The starting design is a 63-residue minibinder that lays its strands against the target, a superoxide dismutase from Halomonas.

Target sequence: MAFLPPALPYEKHALEPQLSVDWISERYDGRHRHCLERLNTLVADSPLADASLEDLLQRTSGETFSLAAEAWSLTFYWHCLAPRGGKPAGAMARAIEAGFGSFAQFERAMKAAARDNRTSAWSWLVQDVNGELTVIDSPCPLASDHFPLLAIEASGPGAHSRQTPDHRAYLKAVWKVINWDFVARQHADAGG

Starting design: MRLKVTVMRQGEDYAVTVITEDGESRTERYPATEESYRAIRAAIDEARERGAYVRAMLLGPRR

Predicted structure:
């Protein structure tokens, strides 16, 4: 089965003014579609032709793994964003406060992780096997004991370095459009 | 038993992938309907009631 682009949970313009329609289109119609099209080519006429992204993450390396990780992570990322952001509430807010001290301290930690990330395209809020929240850098956490709650793409548009004003503006903008309801649902499902 | 489950909408289907601790995975496809989604949720809950440790990621369009 050929990989198909997932539906966006919102209209492409819905995240403006924080994330422009051009930015969303470049990531979704450009990068995400390219990953899937390249994966379809790489797995065609092979034992992996019917593999899921998750299968590819478990059984491959190199370009196939990297593209599968990016495609999976982009799918998750789209659900991490919403036209109107907000703040975590209830159990999610309490867990963040317990793990990081305060929401403001968590925000600083997450933005610092994305800014300083040298190892992958993604920084993640995850929950470990002990229920503890932490921030990690990973191309995709599916192969680890960590359960993903929130993904932030570490590299913003157009930045050569993650220490630039453009990158800081990107992190500020994306922070305003986080889908805290989705994050809370991931947290609740993690607990059983 | 520890399972990771992903549910993604691909076209007109939900693709449901179950990944075991040893890295084996299986994917099943269902029509992307409310009935299928409820059945998938119920199956996850039933596995938990039987003692499975299930981590689920539900990545389809929804409210």

The binder's Met8, Met57 and Leu59 cover a largely hydrophobic patch around target Trp72. The binder's Thr6, Ser25 and Thr27 hydrogen-bond to target Glu54, Asp55 and Ser52, respectively, while its helix reaches the target's C-terminus.

All structures here are computed, and each mutation's effect is inferred from the modelled interface, never measured. Each mutant is built on and compared with the incumbent, the best design so far.

## Mutant 1

What do Arg55Leu, Ala56Gln and Leu59Met do together? Binder Arg55 rests on target Phe147 and Ala190, and Ala56 grazes the target. Binder Leu59 nestles among target Trp72, Thr75, Phe76, His79 and Phe182.

Predicted affinity falls. The pose shifts: Leu55 moves onto target Trp72 and Pro148, Gln56 makes a backbone hydrogen bond with target Gln186, and Met59 only brushes target His79. Lost hydrophobic packing may be responsible, though no mutation is isolated.

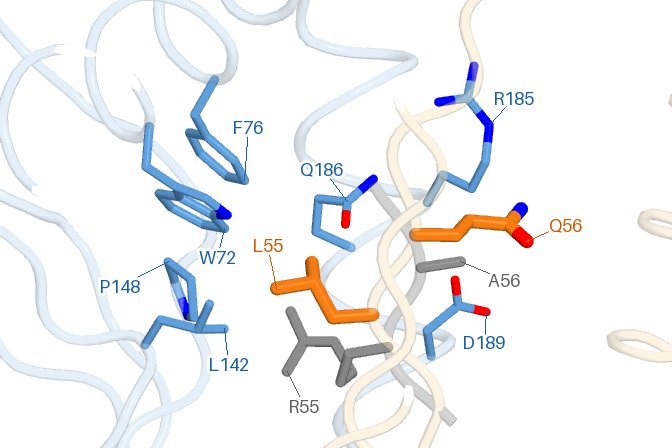
Arg55Leu and Ala56Gln near target Trp72, Pro148 and Gln186, with the old binder overlaid on the new pose (old side chains gray, new orange, target residues blue). These views use one predicted model apiece and draw its polar contacts as dashes; a bond that most other predictions lack is treated as absent in the text.

## Mutant 2

How does Glu24Lys, Leu58Pro and Leu59Val fare as a set? Binder Glu24 and Leu58 hardly touch the target, while Leu59 occupies the aromatic patch.

The predicted loss is large, and no reliable pose emerges. Proline lacks a backbone NH and may disrupt the strand, while the shorter valine may underfill the patch.

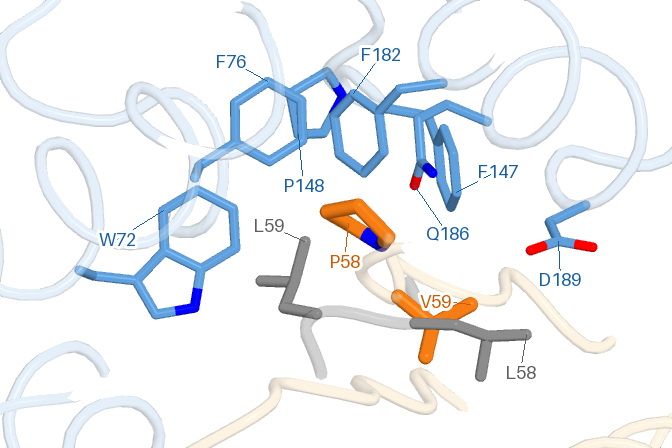
Leu59Val and Leu58Pro near target Trp72, Phe76 and Phe182.

## Mutant 3

What follows from Arg29Tyr alone? Binder Arg29 lies against target Met1.

The mutant ranks lower. Tyr29 still rests on that methionine, and binder Gln10 gains contact with target Ala2 and Phe3, so the contacts do not explain the drop.

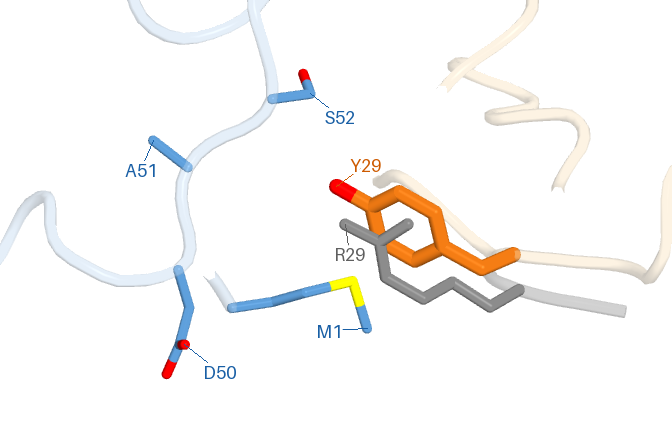
Arg29Tyr beside target Met1 and Asp50.

## Mutant 4

What happens with Arg2Lys, Leu58Ile and Leu59Phe? Binder Arg2 skims target Val129, Leu58 skims the target's last helix, and Leu59 sits in the aromatic patch.

The combination is predicted to be harmful. Phe59 keeps the aromatic neighbors but loses target Thr75, Lys2 has no steady partner, and Ile58 stays peripheral. Binder Ala56 gains a backbone hydrogen bond to target Asp189. A rigid ring may fit the patch less well than leucine, but the other mutations could also be responsible.

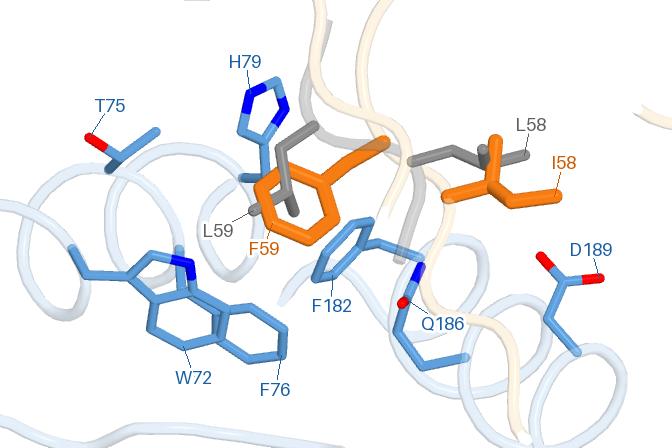
Leu59Phe and Leu58Ile near target Trp72, Phe76, His79 and Phe182.

## Mutant 5

Where do Arg2Asn, Ser25Tyr and Val54Leu lead? Binder Ser25 hydrogen-bonds to target Asp55, whereas Arg2 and Val54 make only glancing contact.

Predicted affinity falls sharply, leaving no dependable pose. A bulky ring in place of a small hydrogen-bonding serine is a plausible cause, though this mutant cannot separate the three.

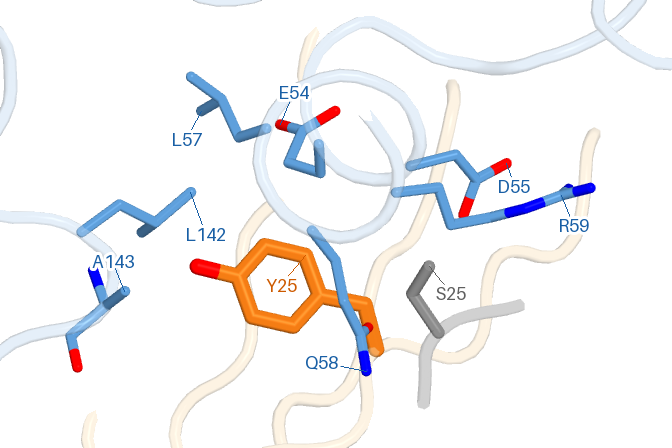
Ser25Tyr near target Asp55, Gln58 and Arg59.

## Mutant 6

What comes of combining Arg29Tyr, Ser36Glu and Tyr53Phe? Binder Arg29 contacts target Met1, Ser36 has no steady partner, and Tyr53 grazes target Ala190.

This mutant ranks higher and becomes the incumbent, carrying all three forward. Tyr29 keeps target Met1 and hydrogen-bonds to the backbone of target Asp50, while Glu36 stays clear and Phe53 remains marginal. Binder Ser25 gains contacts with target Gln58 and Arg59, and binder Leu59 loses target Thr75. Since Arg29Tyr alone ranks lower, the benefit apparently depends on one or both companions.

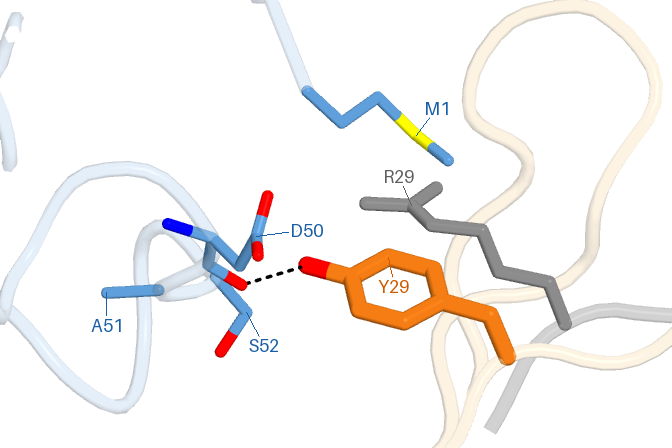
Arg29Tyr with target Met1, Asp50 and Ser52.

## Mutant 7

Does Arg48Lys change anything? Binder Arg48 hydrogen-bonds to the backbone of target Asp189.

It is predicted to be neutral and is not adopted. Lys48 only brushes target Asp189 and Gly191, so the hydrogen bond seems dispensable, perhaps because a positive charge remains near the acidic C-terminus.

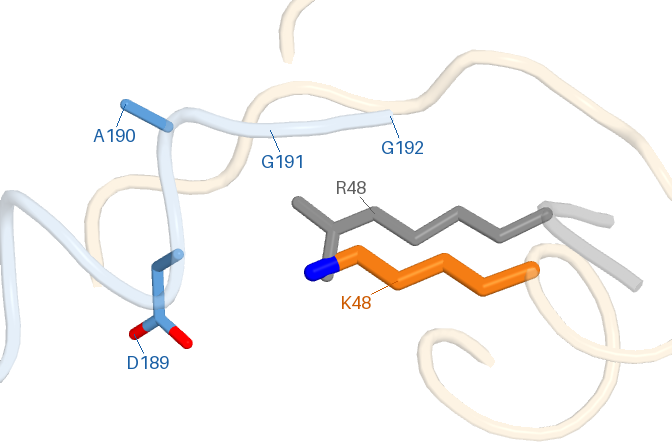
Arg48Lys near target Asp189 and Gly191.

## Mutant 8

What is the effect of Ala56Lys? Binder Ala56 lightly touches target Phe147 and Asp189.

The mutation is predicted to be severely deleterious, and the binder cannot be placed with confidence. Strand side chains alternate direction, so position 56 probably faces the binder's core, where a long, charged lysine would be hard to house.

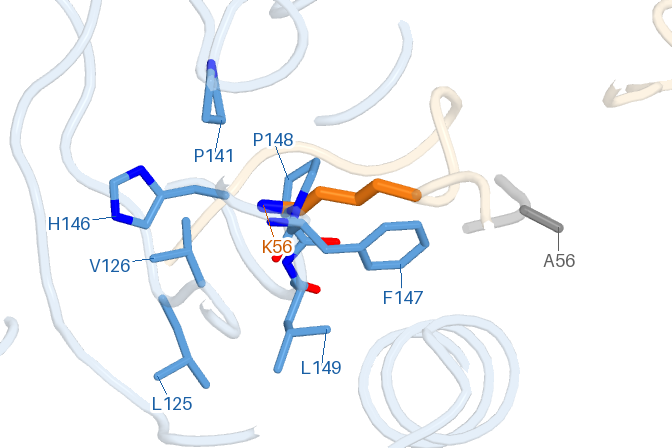
Ala56Lys overlaid on the incumbent's pose, near target Phe147 and Pro148.

## Mutant 9

How does Leu58Phe compare? Binder Leu58 makes slight contact with target Gln186 and Asp189.

Predicted affinity rises, and Phe58 joins the incumbent. The ring itself only skims those residues and target Phe182, while binder Gly60 gains a backbone hydrogen bond to target His79. The benefit may be indirect, with the ring steadying the strand that carries binder Met57 and Leu59.

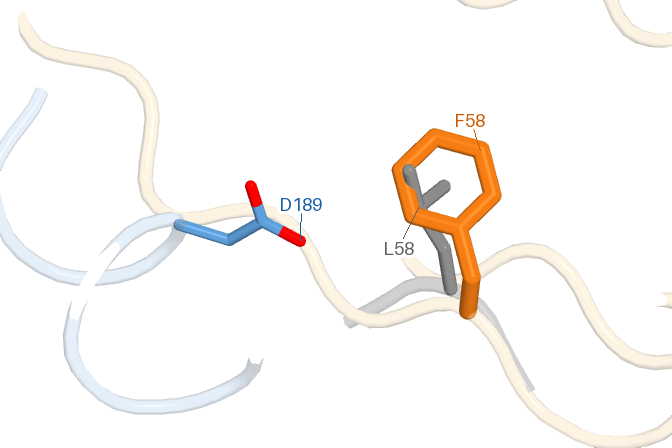
Leu58Phe beside target Asp189.

## Mutant 10

What does Arg48Gln do? Binder Arg48 bonds to the backbone of target Asp189 and rests on target Gly192.

The result is a predicted loss. Gln48 merely grazes target Asp189. Lysine also gives up the hydrogen bond, yet without penalty in the previous incumbent, so the missing positive charge is the likelier cause.

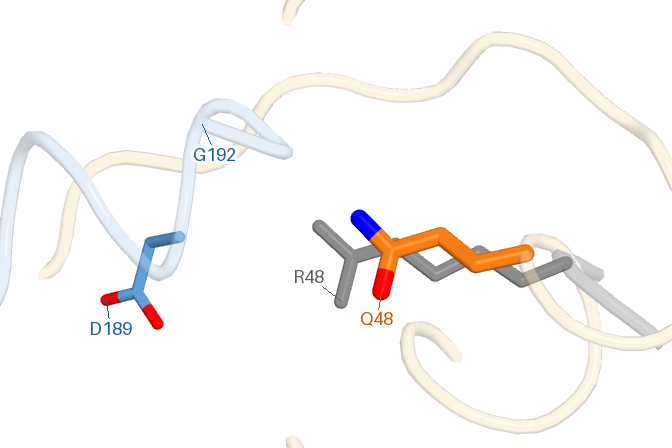
Arg48Gln near target Asp189 and Gly192.

## Mutant 11

What about Ser25His, Arg41Asn and Arg48Thr? Binder Ser25 hydrogen-bonds to target Asp55 and Arg59 and lies against target Gln58. Binder Arg41 forms a salt bridge with target Asp189, whose backbone bonds to binder Arg48.

The mutant ranks far lower and has no trustworthy pose. It enlarges the serine and removes positive charge beside target Asp189, and either change could be costly.

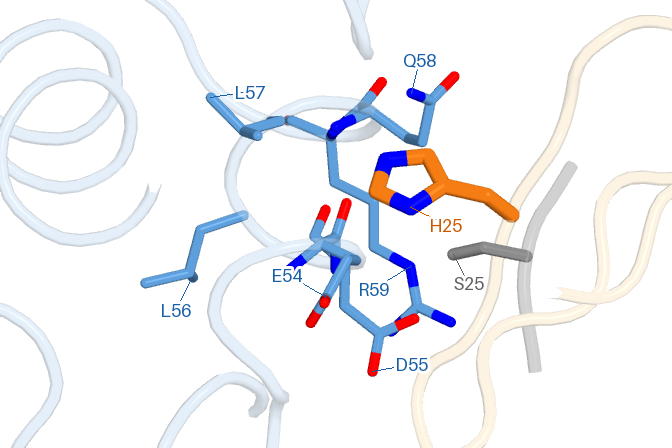
Ser25His overlaid on the incumbent's pose, near target Asp55, Gln58 and Arg59.

## Mutant 12

How does Ser25Tyr do by itself? Binder Ser25 sits against target Asp55, Gln58 and Arg59.

Predicted affinity falls steeply, and no confident placement is found. This mutation alone is enough for a large loss, probably because tyrosine cannot fit where serine makes its short-range hydrogen bonds.

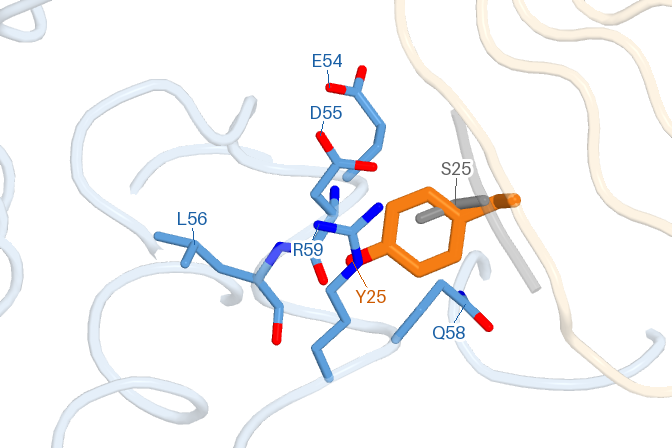
Ser25Tyr overlaid on the incumbent's pose, near target Asp55, Gln58 and Arg59.

## Mutant 13

What results from Arg26Phe, Phe53Leu and Met57Lys? Binder Arg26 skims target Asp55 and Arg59, and Phe53 rests on target Gly192. Binder Met57 presses into target Trp72, Phe76, Phe147 and Pro148.

Together they bring a large predicted loss. Lys57 keeps methionine's neighbors and adds hydrogen bonds to target Gln186 and the Pro148 backbone. Phe26 stays peripheral, Leu53 loses steady contact, and binder Thr6 loses its bond to target Glu54. Burying a charge among hydrophobic residues may cost more than the new bonds repay, although Met57Lys is not tested alone.

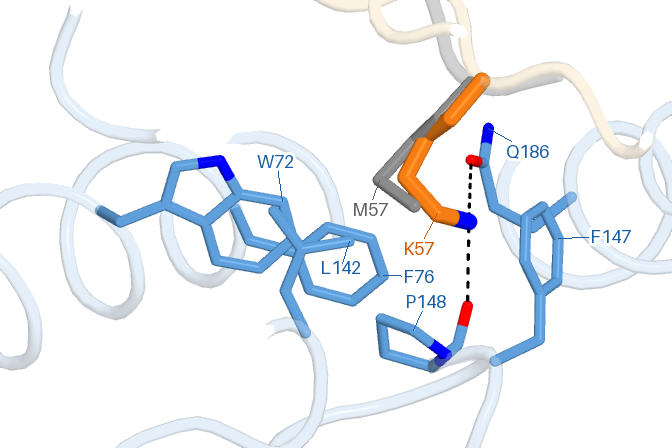
Met57Lys among target Trp72, Phe76, Phe147, Pro148 and Gln186.

## Mutant 14

How do Arg2Ile, Asp13Tyr and Ser25His turn out? Binder Arg2 and Asp13 graze target Val129 and Met1, respectively, while Ser25 bonds to target Asp55 and Arg59.

They are predicted to be very harmful, with no reliable pose. Every mutant that enlarges binder Ser25 behaves this way, which points to crowding there without clearing the other two mutations.

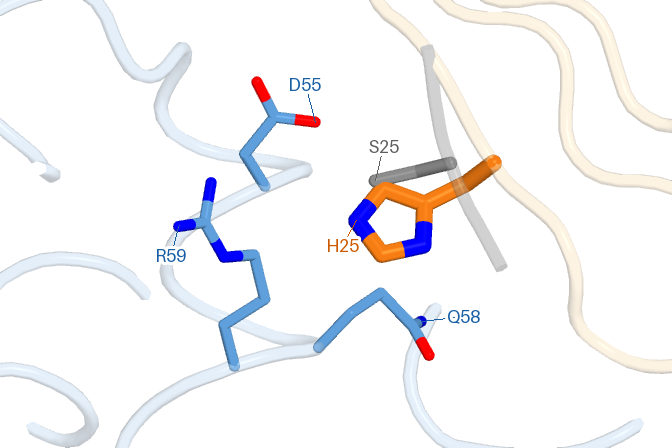
Ser25His near target Asp55, Gln58 and Arg59.

## Mutant 15

Does Gly60Thr make a difference? The backbone of binder Gly60 hydrogen-bonds to target His79.

Predicted affinity is about unchanged, and the incumbent stays. Thr60 only brushes the histidine, and binder Arg48 leaves target Gly192, suggesting that neither original contact contributes much.

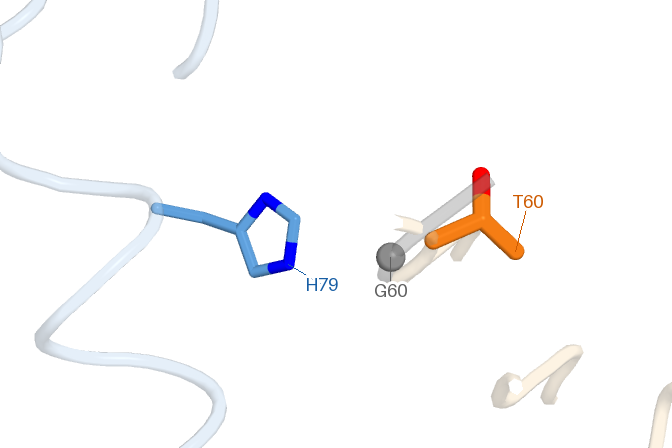
Gly60Thr beside target His79.

## Mutant 16

What is the outcome of Phe58Tyr? Binder Phe58 lightly touches target Phe182, Gln186 and Asp189.

The swap is predicted to be harmless but brings no gain, so it is not kept. Tyr58 remains marginal, and binder Gly60 loses its bond to target His79. The advantage over leucine therefore seems to lie in the aromatic ring rather than in that bond.

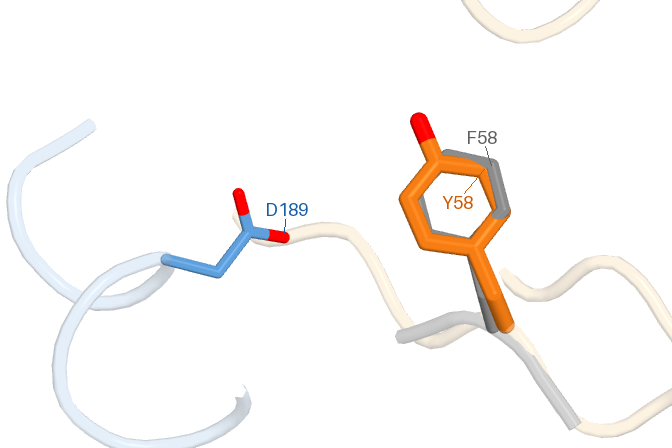
Phe58Tyr beside target Asp189.

## The best design and what the predictions favor

The best design is mutant 9, carrying Arg29Tyr, Ser36Glu, Tyr53Phe and Leu58Phe. It ranks far higher than the start, and its interface is predicted with confidence.

Final design: MRLKVTVMRQGEDYAVTVITEDGESRTEYYPATEEEYRAIRAAIDEARERGAFVRAMFLGPRR

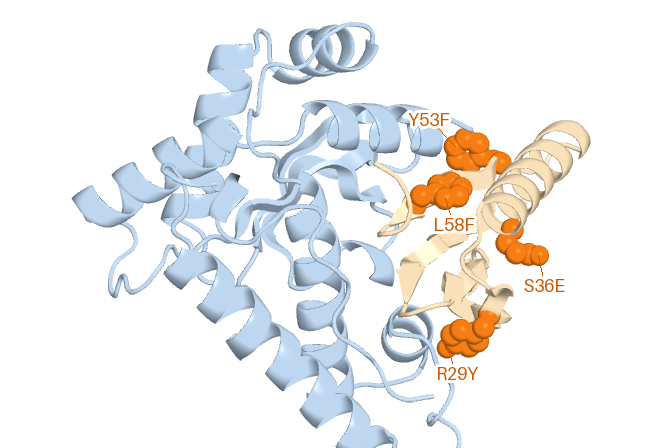
The whole final complex, with the target pale blue, the binder pale orange and side chains that differ from the start as orange spheres.

The predictions favor hydrophobic side chains over the target's Trp72 patch, supplied by binder Met8, Met57 and Leu59. Every mutant replacing either of the last two ranks lower, though always with other mutations present. Behind them, the binder does best with a small alanine at 56 and an aromatic ring at 58.

Along the target's polar stretch from Ser52 to Arg59, the modelled interface uses small hydroxyl-bearing residues: binder Thr6, Thr17, Thr27 and, most clearly, Ser25. Near target Asp189, positive charge is favored, with arginine or lysine at binder position 48 and the modelled salt bridge from binder Arg41. Binder Tyr29 is favored only in combination, as tested with Glu36 and Phe53.

The predictions argue against bulk at binder position 25, lysine at 56 and loss of charge at 48, and less directly against lysine at 57 or proline at 58.